Interface mutations in a nanobody designed against a HesB/YadR/YfhF-family protein

The starting design was a 122-residue nanobody (VHH), modelled with its three CDR loops against a HesB/YadR/YfhF-family protein from Desulfovibrionaceae. All structures and outcomes described here are predictions from a structural model, plausible but not verified by measurement.

Target sequence: MFTLTVPAAMLDKLRAMLAEEDDGTCVRLREYKHGSGCSSKVILGLGMEEQDMDEDVRVDVEDVPFIAEKDFLVKYGTVFTLSFNDNNEVLLFAEQA

Starting nanobody sequence: EVQLVESGGRLVRTGGSLRLSCAASGRIRSHYTMGWFRQAPGKEREVVAAILWGDSTTWHADFVKGRFTISRDNAKNTVYLQMNSLKPEDTAVYYCAASNALFPPDHDADYWGQGTQVTVSS

This is the structural model for those sequences.
Amino acid sequence: MFTLTVPAAMLDKLRAMLAEEDDGTCVRLREYKHGSGCSSKVILGLGMEEQDMDEDVRVDVEDVPFIAEKDFLVKYGTVFTLSFNDNNEVLLFAEQA
Amino acid sequence: EVQLVESGGRLVRTGGSLRLSCAASGRIRSHYTMGWFRQAPGKEREVVAAILWGDSTTWHADFVKGRFTISRDNAKNTVYLQMNSLKPEDTAVYYCAASNALFPPDHDADYWGQGTQVTVSS
């Protein structure tokens, strides 16, 4: 189980995007690599995928389904905040990392 | 799965314009971010511009702001990069890329094209 704070405007955007996807699609919290070699970095972000019933934990915020792998939650904790910046970039923060 | 083919790179003069194209084979999902990266000799690859396929939200790097514009054509399953006011420092191999990631687009992509050379002469 995890907790996710999501601005209302972001929920509206995600809802509209999910409406264009196949049934069963969820919003996934995950790591992404940035850069290569010795300067690579890890950032947190959102993708969309079907739920893995064995490995994912799911939390619905209103009618929007969010998923995260159990191993991801072990690494980053269980409290997250989403925001948009002025450039419509998604920012995902782990509060208890 | 998804294959990306760039075209349009060539030699142009400083101040000139050029449009790059990236044709995708296969369905591009609405949550995919498509984009352009570039790599100049001796430098790391860097994101230039990106577009969220489903709603056409765009992002442009500060170093190209006002000069380059990313766009898409759903009917042709194609992404474009319009490059204006070109400078010698824009010389690089330009790559089309696609990723299952909502913005920001500055991470490694899932799918890459083979690249197209852009050379800007003085």
């Amino acid at each position: 189980m995890f907790t996710l704070t999501v601005p209302a405007a972001m929920l509206d955007k995600l809802r509209a995007m999910l409406a264009e996807e196949d049934d069963g699609t969820c919003v996934r919290l995950r790591e992404y690599k940035h850069g290569s070699g010795c300067s690579s970095k890890v950032i947190l972000g959102l993708g969309m995928e079907e739920q893995d019933m064995d490995e994912d934990v799911r939390v619905d915020v209103e009618d929007v389904p969010f998923i995260a792998e159990k191993d991801f939650l072990v690494k980053y904790g269980t409290v997250f905040t989403l925001s948009f910046n002025d450039n419509n970039e998604v920012l995902l923060f782990a509060e208890q990392a | 799965e998804v294959q990306l083919v760039e075209s349009g790179g060539r030699l142009v003069r400083t101040g000139g314009s050029l449009r790059l194209s990236c044709a995708a084979s296969g369905r591009i999902r609405s949550h995919y971010t498509m984009g352009w990266f570039r790599q100049a000799p001796g430098k790391e690859r860097e994101v230039v511009a990106a577009i969220l396929w489903g709603d056409s939200t765009t992002w442009h790097a500060d170093f190209v702001k006002g000069r380059f514009t990313i766009s898409r054509d759903n009917a042709k399953n194609t992404v474009y990069l319009q490059m204006n006011s070109l400078k010698p420092e824009d010389t690089a191999v330009y790559y089309c890329a696609a990723s299952n990631a909502l913005f920001p687009p500055d991470h490694d992509a899932d799918y890459w094209g083979q690249g197209t050379q852009v050379t800007v002469s003085s």

Residues are numbered sequentially along each chain, not by an antibody scheme, and all mutations were in the nanobody. CDR1 faced an acidic stretch of the target, where the nanobody's Arg27 and Arg29 formed salt bridges with target Asp22 and Glu21. In CDR2, Leu52 and Asp55 met the target helix carrying Met17 and Lys13. CDR3 lay against the target's strands, around Tyr32, Leu46, Met48 and Glu89. This was the initial working design, and each step was compared with the working design at that point.

Step 1 introduced Asp108Thr, and the predicted effect was negative. Asp108, in CDR3, had made a main-chain hydrogen bond with the backbone of target Lys33, and the variant could not be placed on the target with confidence. Threonine has the same backbone groups, so that bond alone does not explain the result.

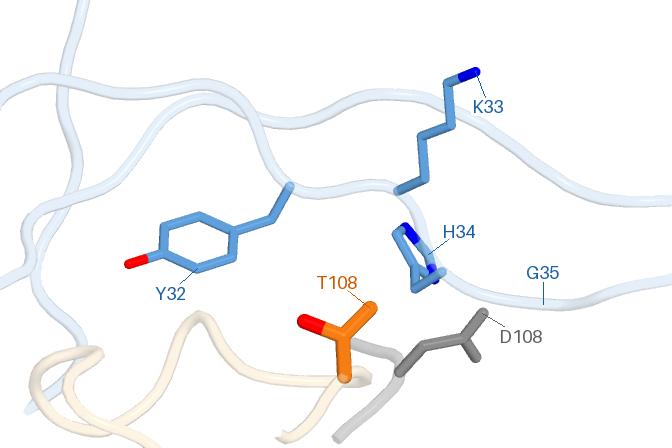
Asp108Thr, with the old side chain in gray, the new one in orange, and target Tyr32, Lys33, His34 and Gly35 in blue. The close-ups each come from a single predicted structure, whose polar contacts are dashed; the text counts only contacts that most of the models share.

Step 2, His31Tyr + His107Phe, was expected to give a weaker binder. In CDR1, His31 had rested against target Glu21 and Met48 and hydrogen-bonded to both, while His107 in CDR3 had leaned on target Tyr32. No reliable binding pose emerged. Both replacements are larger than histidine and lack its ring nitrogens, but this step could not separate their effects.

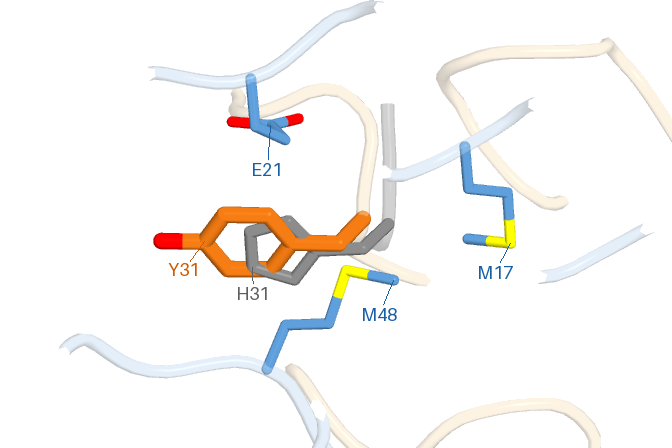
His31Tyr beside target Met17, Glu21 and Met48.

Ala101Trp, in step 3, was predicted to be damaging. The methyl group of Ala101 in CDR3 had sat against target Tyr32, and with tryptophan the nanobody's placement became uncertain. There was probably too little room for an indole ring where the loop ran so close to the target.

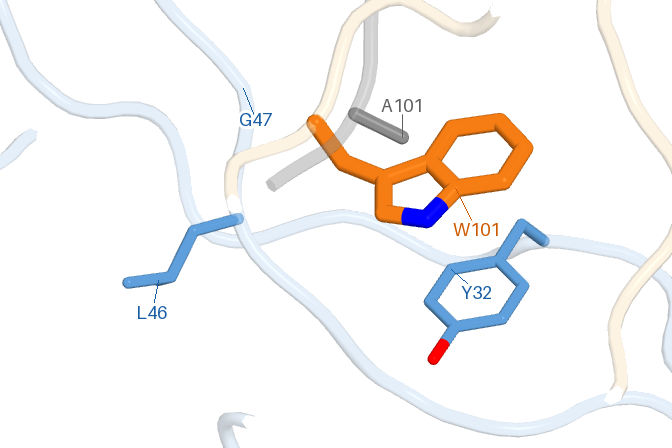
Ala101Trp with target Tyr32, Leu46 and Gly47.

In step 4, Asp108Asn had a negative predicted effect. Asparagine nearly matches aspartate in shape and could in principle keep the backbone bond to target Lys33, yet the model found no dependable pose. Since both neutral replacements fared worse, the carboxylate may have mattered, perhaps by supporting the loop's conformation.

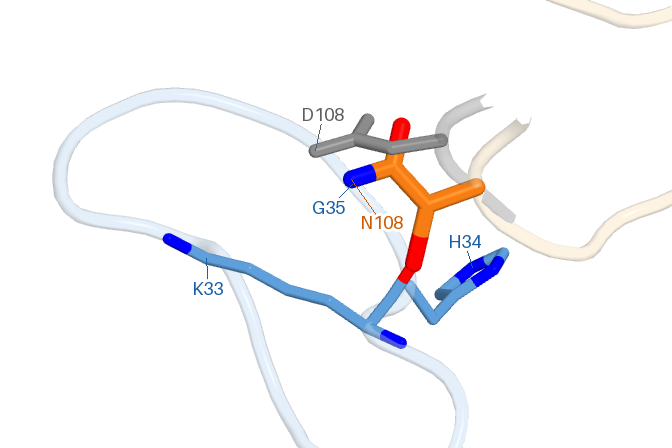
Asp108Asn near target Lys33, His34 and Gly35.

Step 5 tested Asn100Phe, which was predicted to be severely damaging. Asn100 had tied CDR3 to neighbouring target strands, hydrogen-bonding through its backbone to Tyr32 and through its side chain to the backbone of Met48. The variant had no convincing pose. A phenyl ring cannot replace that side-chain bond, and its bulk may also have disturbed the loop.

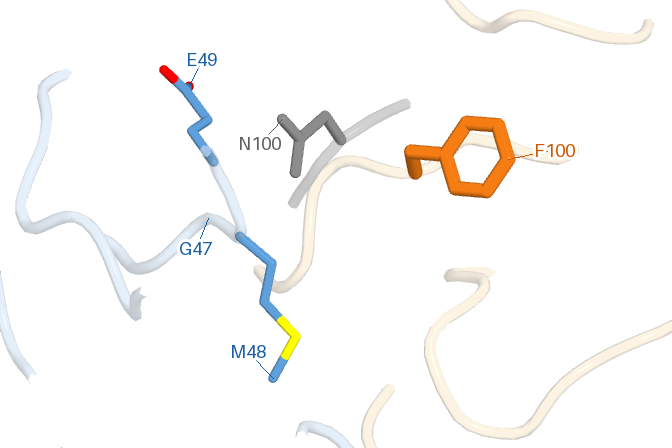
Asn100Phe alongside target Gly47, Met48 and Glu49.

With His107Phe alone, in step 6, the nanobody was expected to be a much weaker binder. His107 had lain against target Tyr32, and the variant could not be positioned reliably. An aromatic ring was apparently not enough, suggesting a role for histidine's polarity or smaller size. The contacts do not explain why the penalty was milder when His31Tyr was also present.

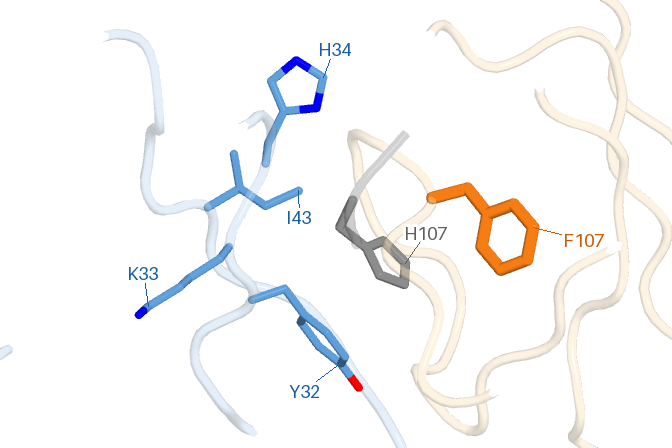
His107Phe laid onto the earlier design's pose, with target Tyr32, Lys33, His34 and Ile43.

For Asp55Thr, in step 7, the predicted effect was negative. Asp55 had formed a salt bridge from CDR2 to target Lys13, which uncharged threonine cannot do. The variant's pose was uncertain, plausibly because this link to the target helix was missing.

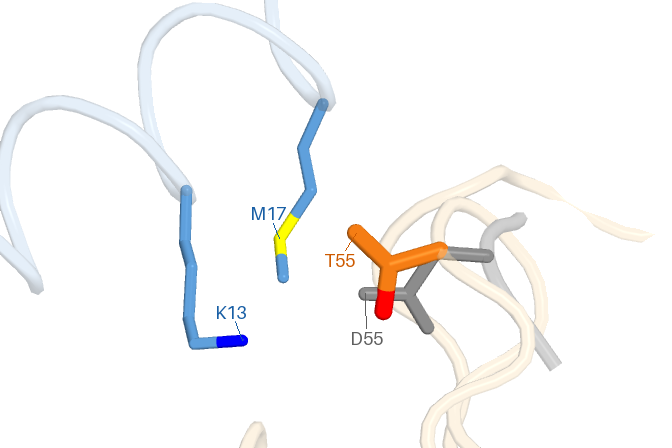
Asp55Thr with target Lys13 and Met17.

Step 8, Phe103Asn, was predicted to be advantageous, and the variant became the working design. Phe103 in CDR3 had only grazed target Asn88, Glu89 and Val90. Asparagine settled against the latter two and hydrogen-bonded to the backbone of Val90, suggesting that this strand suited a small polar partner better than a large ring. Elsewhere, the nanobody's Ser30 and Glu44 gained hydrogen bonds to target Met17 and Ser36, and its Leu102 reached target Gly47. In exchange, His107 left target Tyr32, and Asp106 and Asp108 lost backbone hydrogen bonds to target His34 and Lys33.

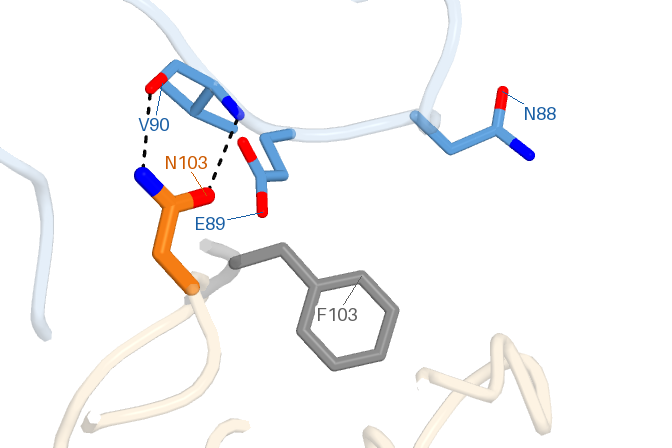
Phe103Asn beside target Asn88, Glu89 and Val90.

Step 9 combined Asp55Pro + Leu102Pro, with a strongly negative predicted effect. Asp55 had paired with target Lys13, while Leu102 in CDR3 had nestled against target Met17, Leu46 and Gly47 and made a main-chain hydrogen bond with Leu46. No trustworthy pose remained. Proline has neither a charge nor a backbone NH, and it restricts loop geometry, so either mutation could have been responsible.

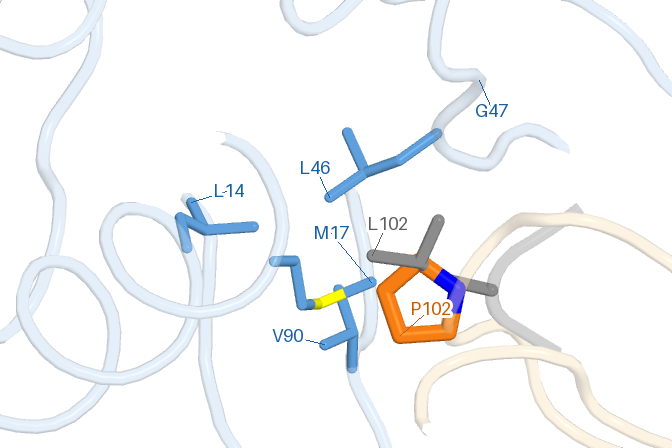
Leu102Pro among target Leu14, Met17, Leu46, Gly47 and Val90.

Leu52Met + Asn103Phe, in step 10, was expected to yield a far weaker binder. Leu52 had touched target Met17, Asn103 had bonded to the backbone of target Val90, and the double mutant could not be placed confidently. Restoring phenylalanine undid step 8, which probably accounted for part of the loss. The longer, more flexible methionine may have added to it.

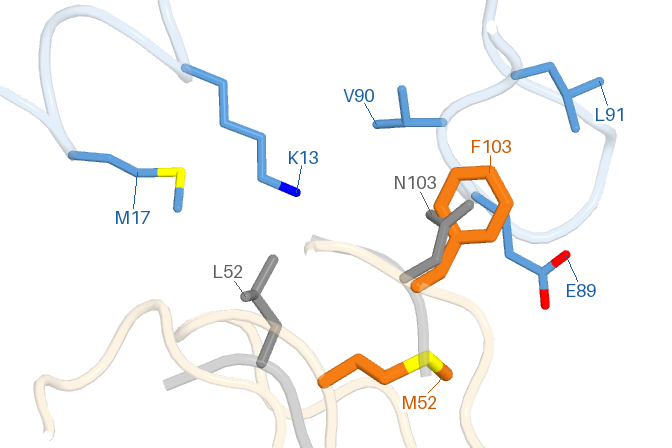
Asn103Phe and Leu52Met with target Lys13, Met17, Glu89, Val90 and Leu91.

Step 11 made the single mutation Leu52Ile, predicted to be highly damaging. Where leucine had rested on target Met17, its isomer left the complex without a well-defined pose. Isoleucine branches next to the backbone, so side-chain shape seems to have mattered here beyond hydrophobicity, although the Met17 contact hardly accounts for so large an effect.

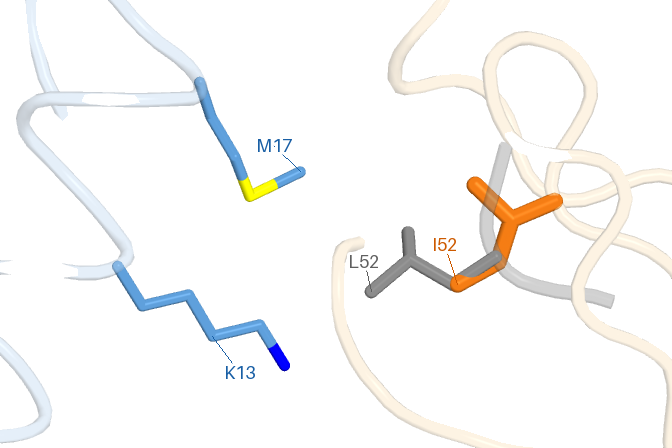
Leu52Ile near target Lys13 and Met17.

In step 12, Ser99Ile + Pro105Arg had a positive predicted effect, and both mutations entered the working design. Neither of the original CDR3 residues had been in consistent contact with the target. Ile99 now offered a hydrophobic surface to target Tyr32, and Arg105 lay along target Glu89 and formed a salt bridge with it. Either or both could have supplied the gain. Asp108 also recovered its backbone bond to target Lys33, while the nanobody's Ser30, Leu102 and Asp106 gave up contacts with target Glu21, Gly47 and Gly35, respectively.

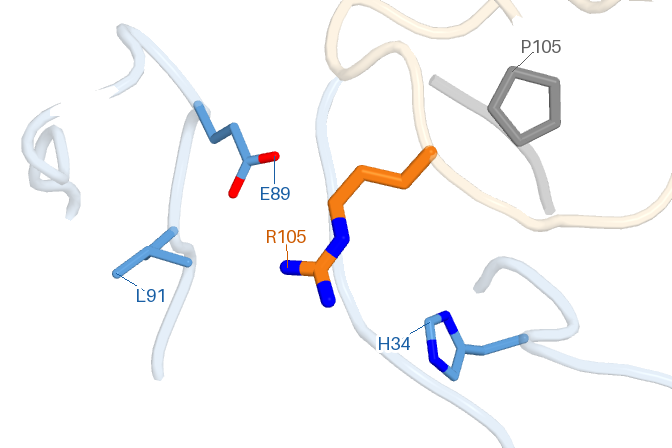
Pro105Arg with target His34, Glu89 and Leu91.

The variant in step 13, Ile99Tyr, was expected to be a weaker binder. Isoleucine had pressed against target Tyr32, whereas the new tyrosine made no lasting contact with the target. A compact aliphatic side chain probably fitted this space better than a long aromatic one.

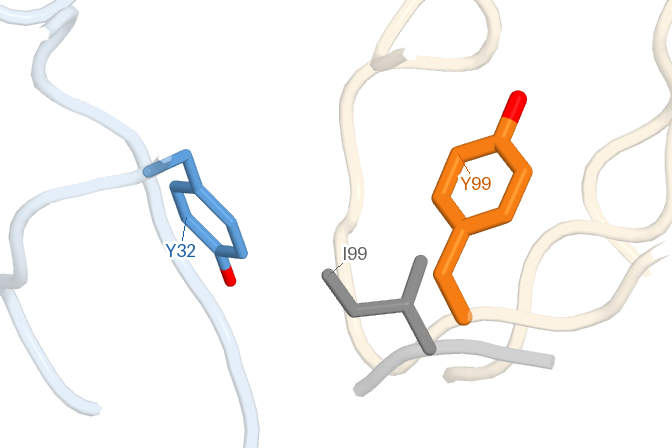
Ile99Tyr and target Tyr32.

Step 14, Ser30Asp + Asp55Glu, was predicted to be damaging. In CDR1, Ser30 had hydrogen-bonded to target Glu21, and aspartate instead put a negative charge close to target Glu20. In CDR2, glutamate kept the charge of Asp55 but lost the salt bridge, only brushing target Lys13 and Met17. Repulsion at one site and excess length at the other were both plausible causes.

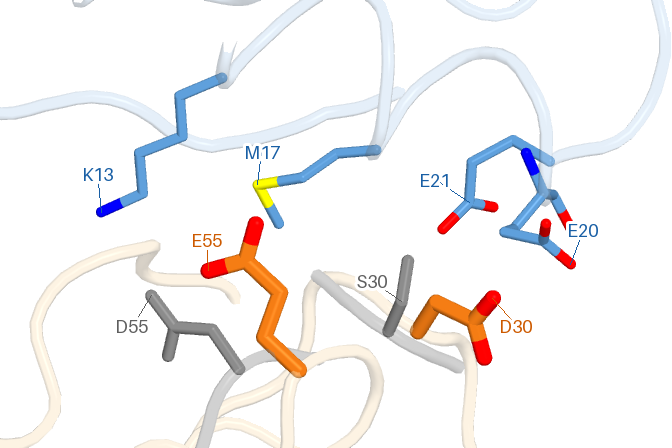
Ser30Asp and Asp55Glu with target Lys13, Met17, Glu20 and Glu21.

Leu102Arg followed in step 15, and its predicted effect was strongly negative. Leucine had been seated against target Met17 and Leu46, and no credible pose was found with arginine. Burying a long, charged side chain on this hydrophobic patch was probably too costly.

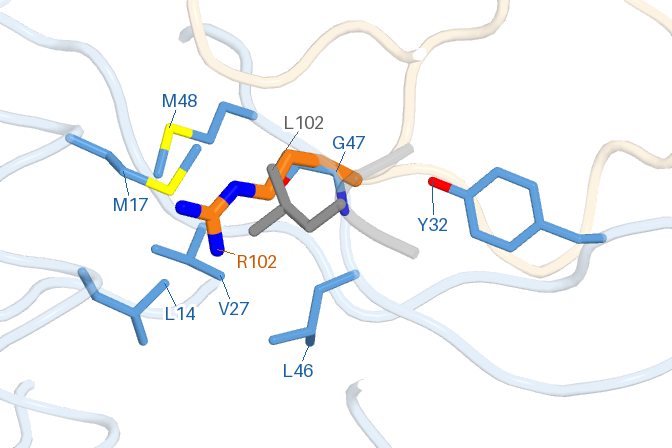
Leu102Arg laid onto the earlier design's pose, with target Leu14, Met17, Val27, Tyr32, Leu46, Gly47 and Met48.

Step 16, His31Ala + Leu102Ile, was predicted to be tolerated, with essentially no net change, and was not carried forward. Ile102 preserved leucine's packing and its backbone bond to target Leu46, and also reached target Val90. Ala31 lost the histidine side-chain bond to target Glu21, but bonded to that residue through its backbone and still touched target Met48. Nearby, Ser30 regained a backbone bond to target Glu21, and Arg29 lost a salt bridge to target Asp22. The mutations may each have been neutral or may have offset one another.

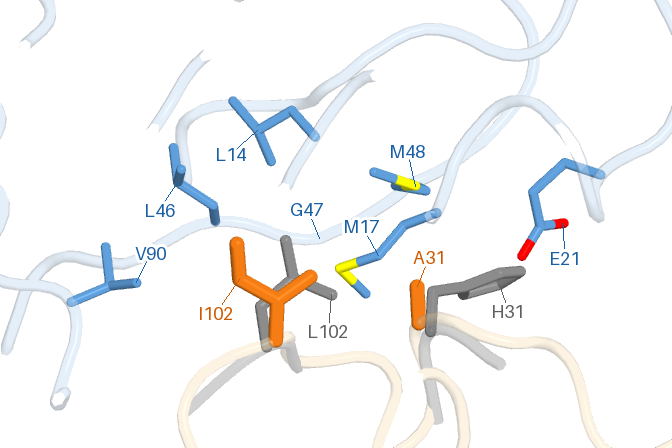
Leu102Ile and His31Ala with target Leu14, Met17, Glu21, Leu46, Gly47, Met48 and Val90.

With Leu102Glu, in step 17, the design was expected to be a much weaker binder. A carboxylate replaced the hydrocarbon that had met target Met17 and Leu46, and the model could not settle on a pose. Taken with the arginine and isoleucine variants, this suggested that the site needed a nonpolar side chain and disfavored charge of either sign.

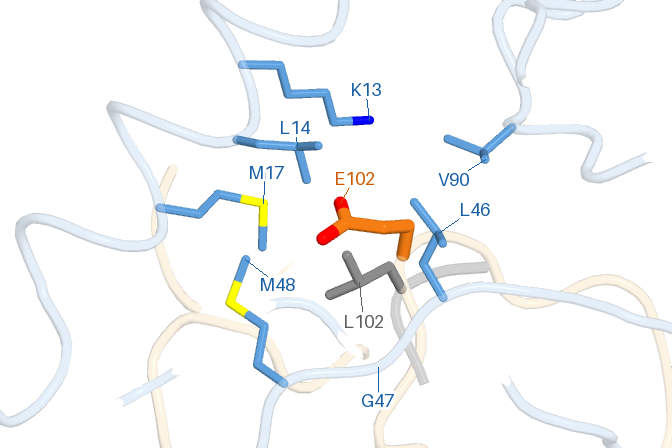
Leu102Glu among target Lys13, Leu14, Met17, Leu46, Gly47, Met48 and Val90.

Step 18 introduced Asp106Ala, which was predicted to be highly advantageous and joined the working design. Asp106 in CDR3 had lain against target His34 and hydrogen-bonded to it, whereas alanine rested on target Tyr32. The wider interface shifted too. The nanobody's Arg27 gained a salt bridge to target Glu20, Ser30 moved its hydrogen bond from target Glu21 to Glu20, and framework Val47 met target Gly35. Meanwhile, Arg29 parted from target Asp22, and Leu52 from target Met17. A small, uncharged side chain may have let CDR3 seat more comfortably, outweighing the lost bonds.

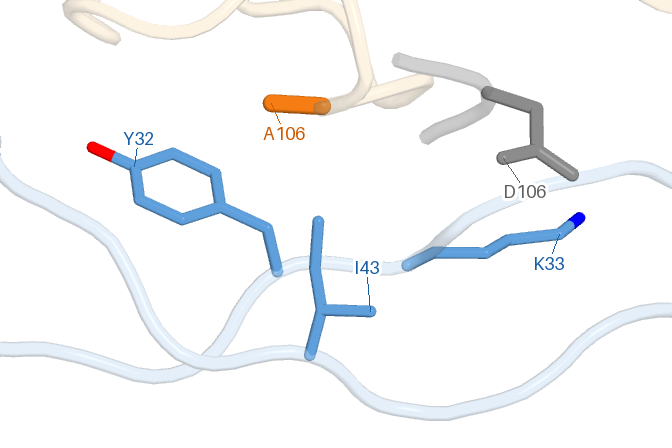
Asp106Ala, with the earlier binder laid onto the variant's pose, beside target Tyr32, Lys33 and Ile43.

The best design in the series differed from the start by Ser99Ile + Phe103Asn + Pro105Arg + Asp106Ala. It was expected to be a much stronger binder, and its interface was modelled with confidence.

Final nanobody sequence: EVQLVESGGRLVRTGGSLRLSCAASGRIRSHYTMGWFRQAPGKEREVVAAILWGDSTTWHADFVKGRFTISRDNAKNTVYLQMNSLKPEDTAVYYCAAINALNPRAHDADYWGQGTQVTVSS

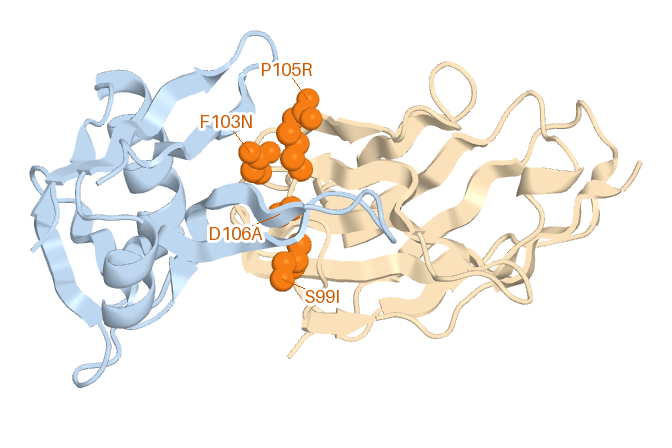
The whole final complex, with the target in pale blue, the nanobody in pale orange, and the side chains that differ from the start as orange spheres.

Against this target, the predictions favored an interface carried mainly by CDR3. They preferred an aliphatic side chain at nanobody position 102, against target Met17 and Leu46, and compact nonpolar residues at 99, 101 and 106 around target Tyr32. Asparagines at 100 and 103 supplied hydrogen bonds to the target backbone at Met48 and Val90. Complementary charges surrounded this core, with the CDR1 arginines facing target Glu20 and Glu21, Asp55 facing target Lys13, and Arg105 facing target Glu89, although Arg105 was only introduced together with Ile99. The nanobody's Leu52, His107 and Asp108 were preferred to every replacement tried, for reasons the contacts left unclear.

The predictions argued against charge at nanobody position 102, large aromatic rings at 99, 100, 101 and 103, phenylalanine at 107 and aspartate at 106. On the weaker evidence of paired mutations, they also disfavored proline at 55 or 102 and an acidic residue at 30, next to the target's glutamates.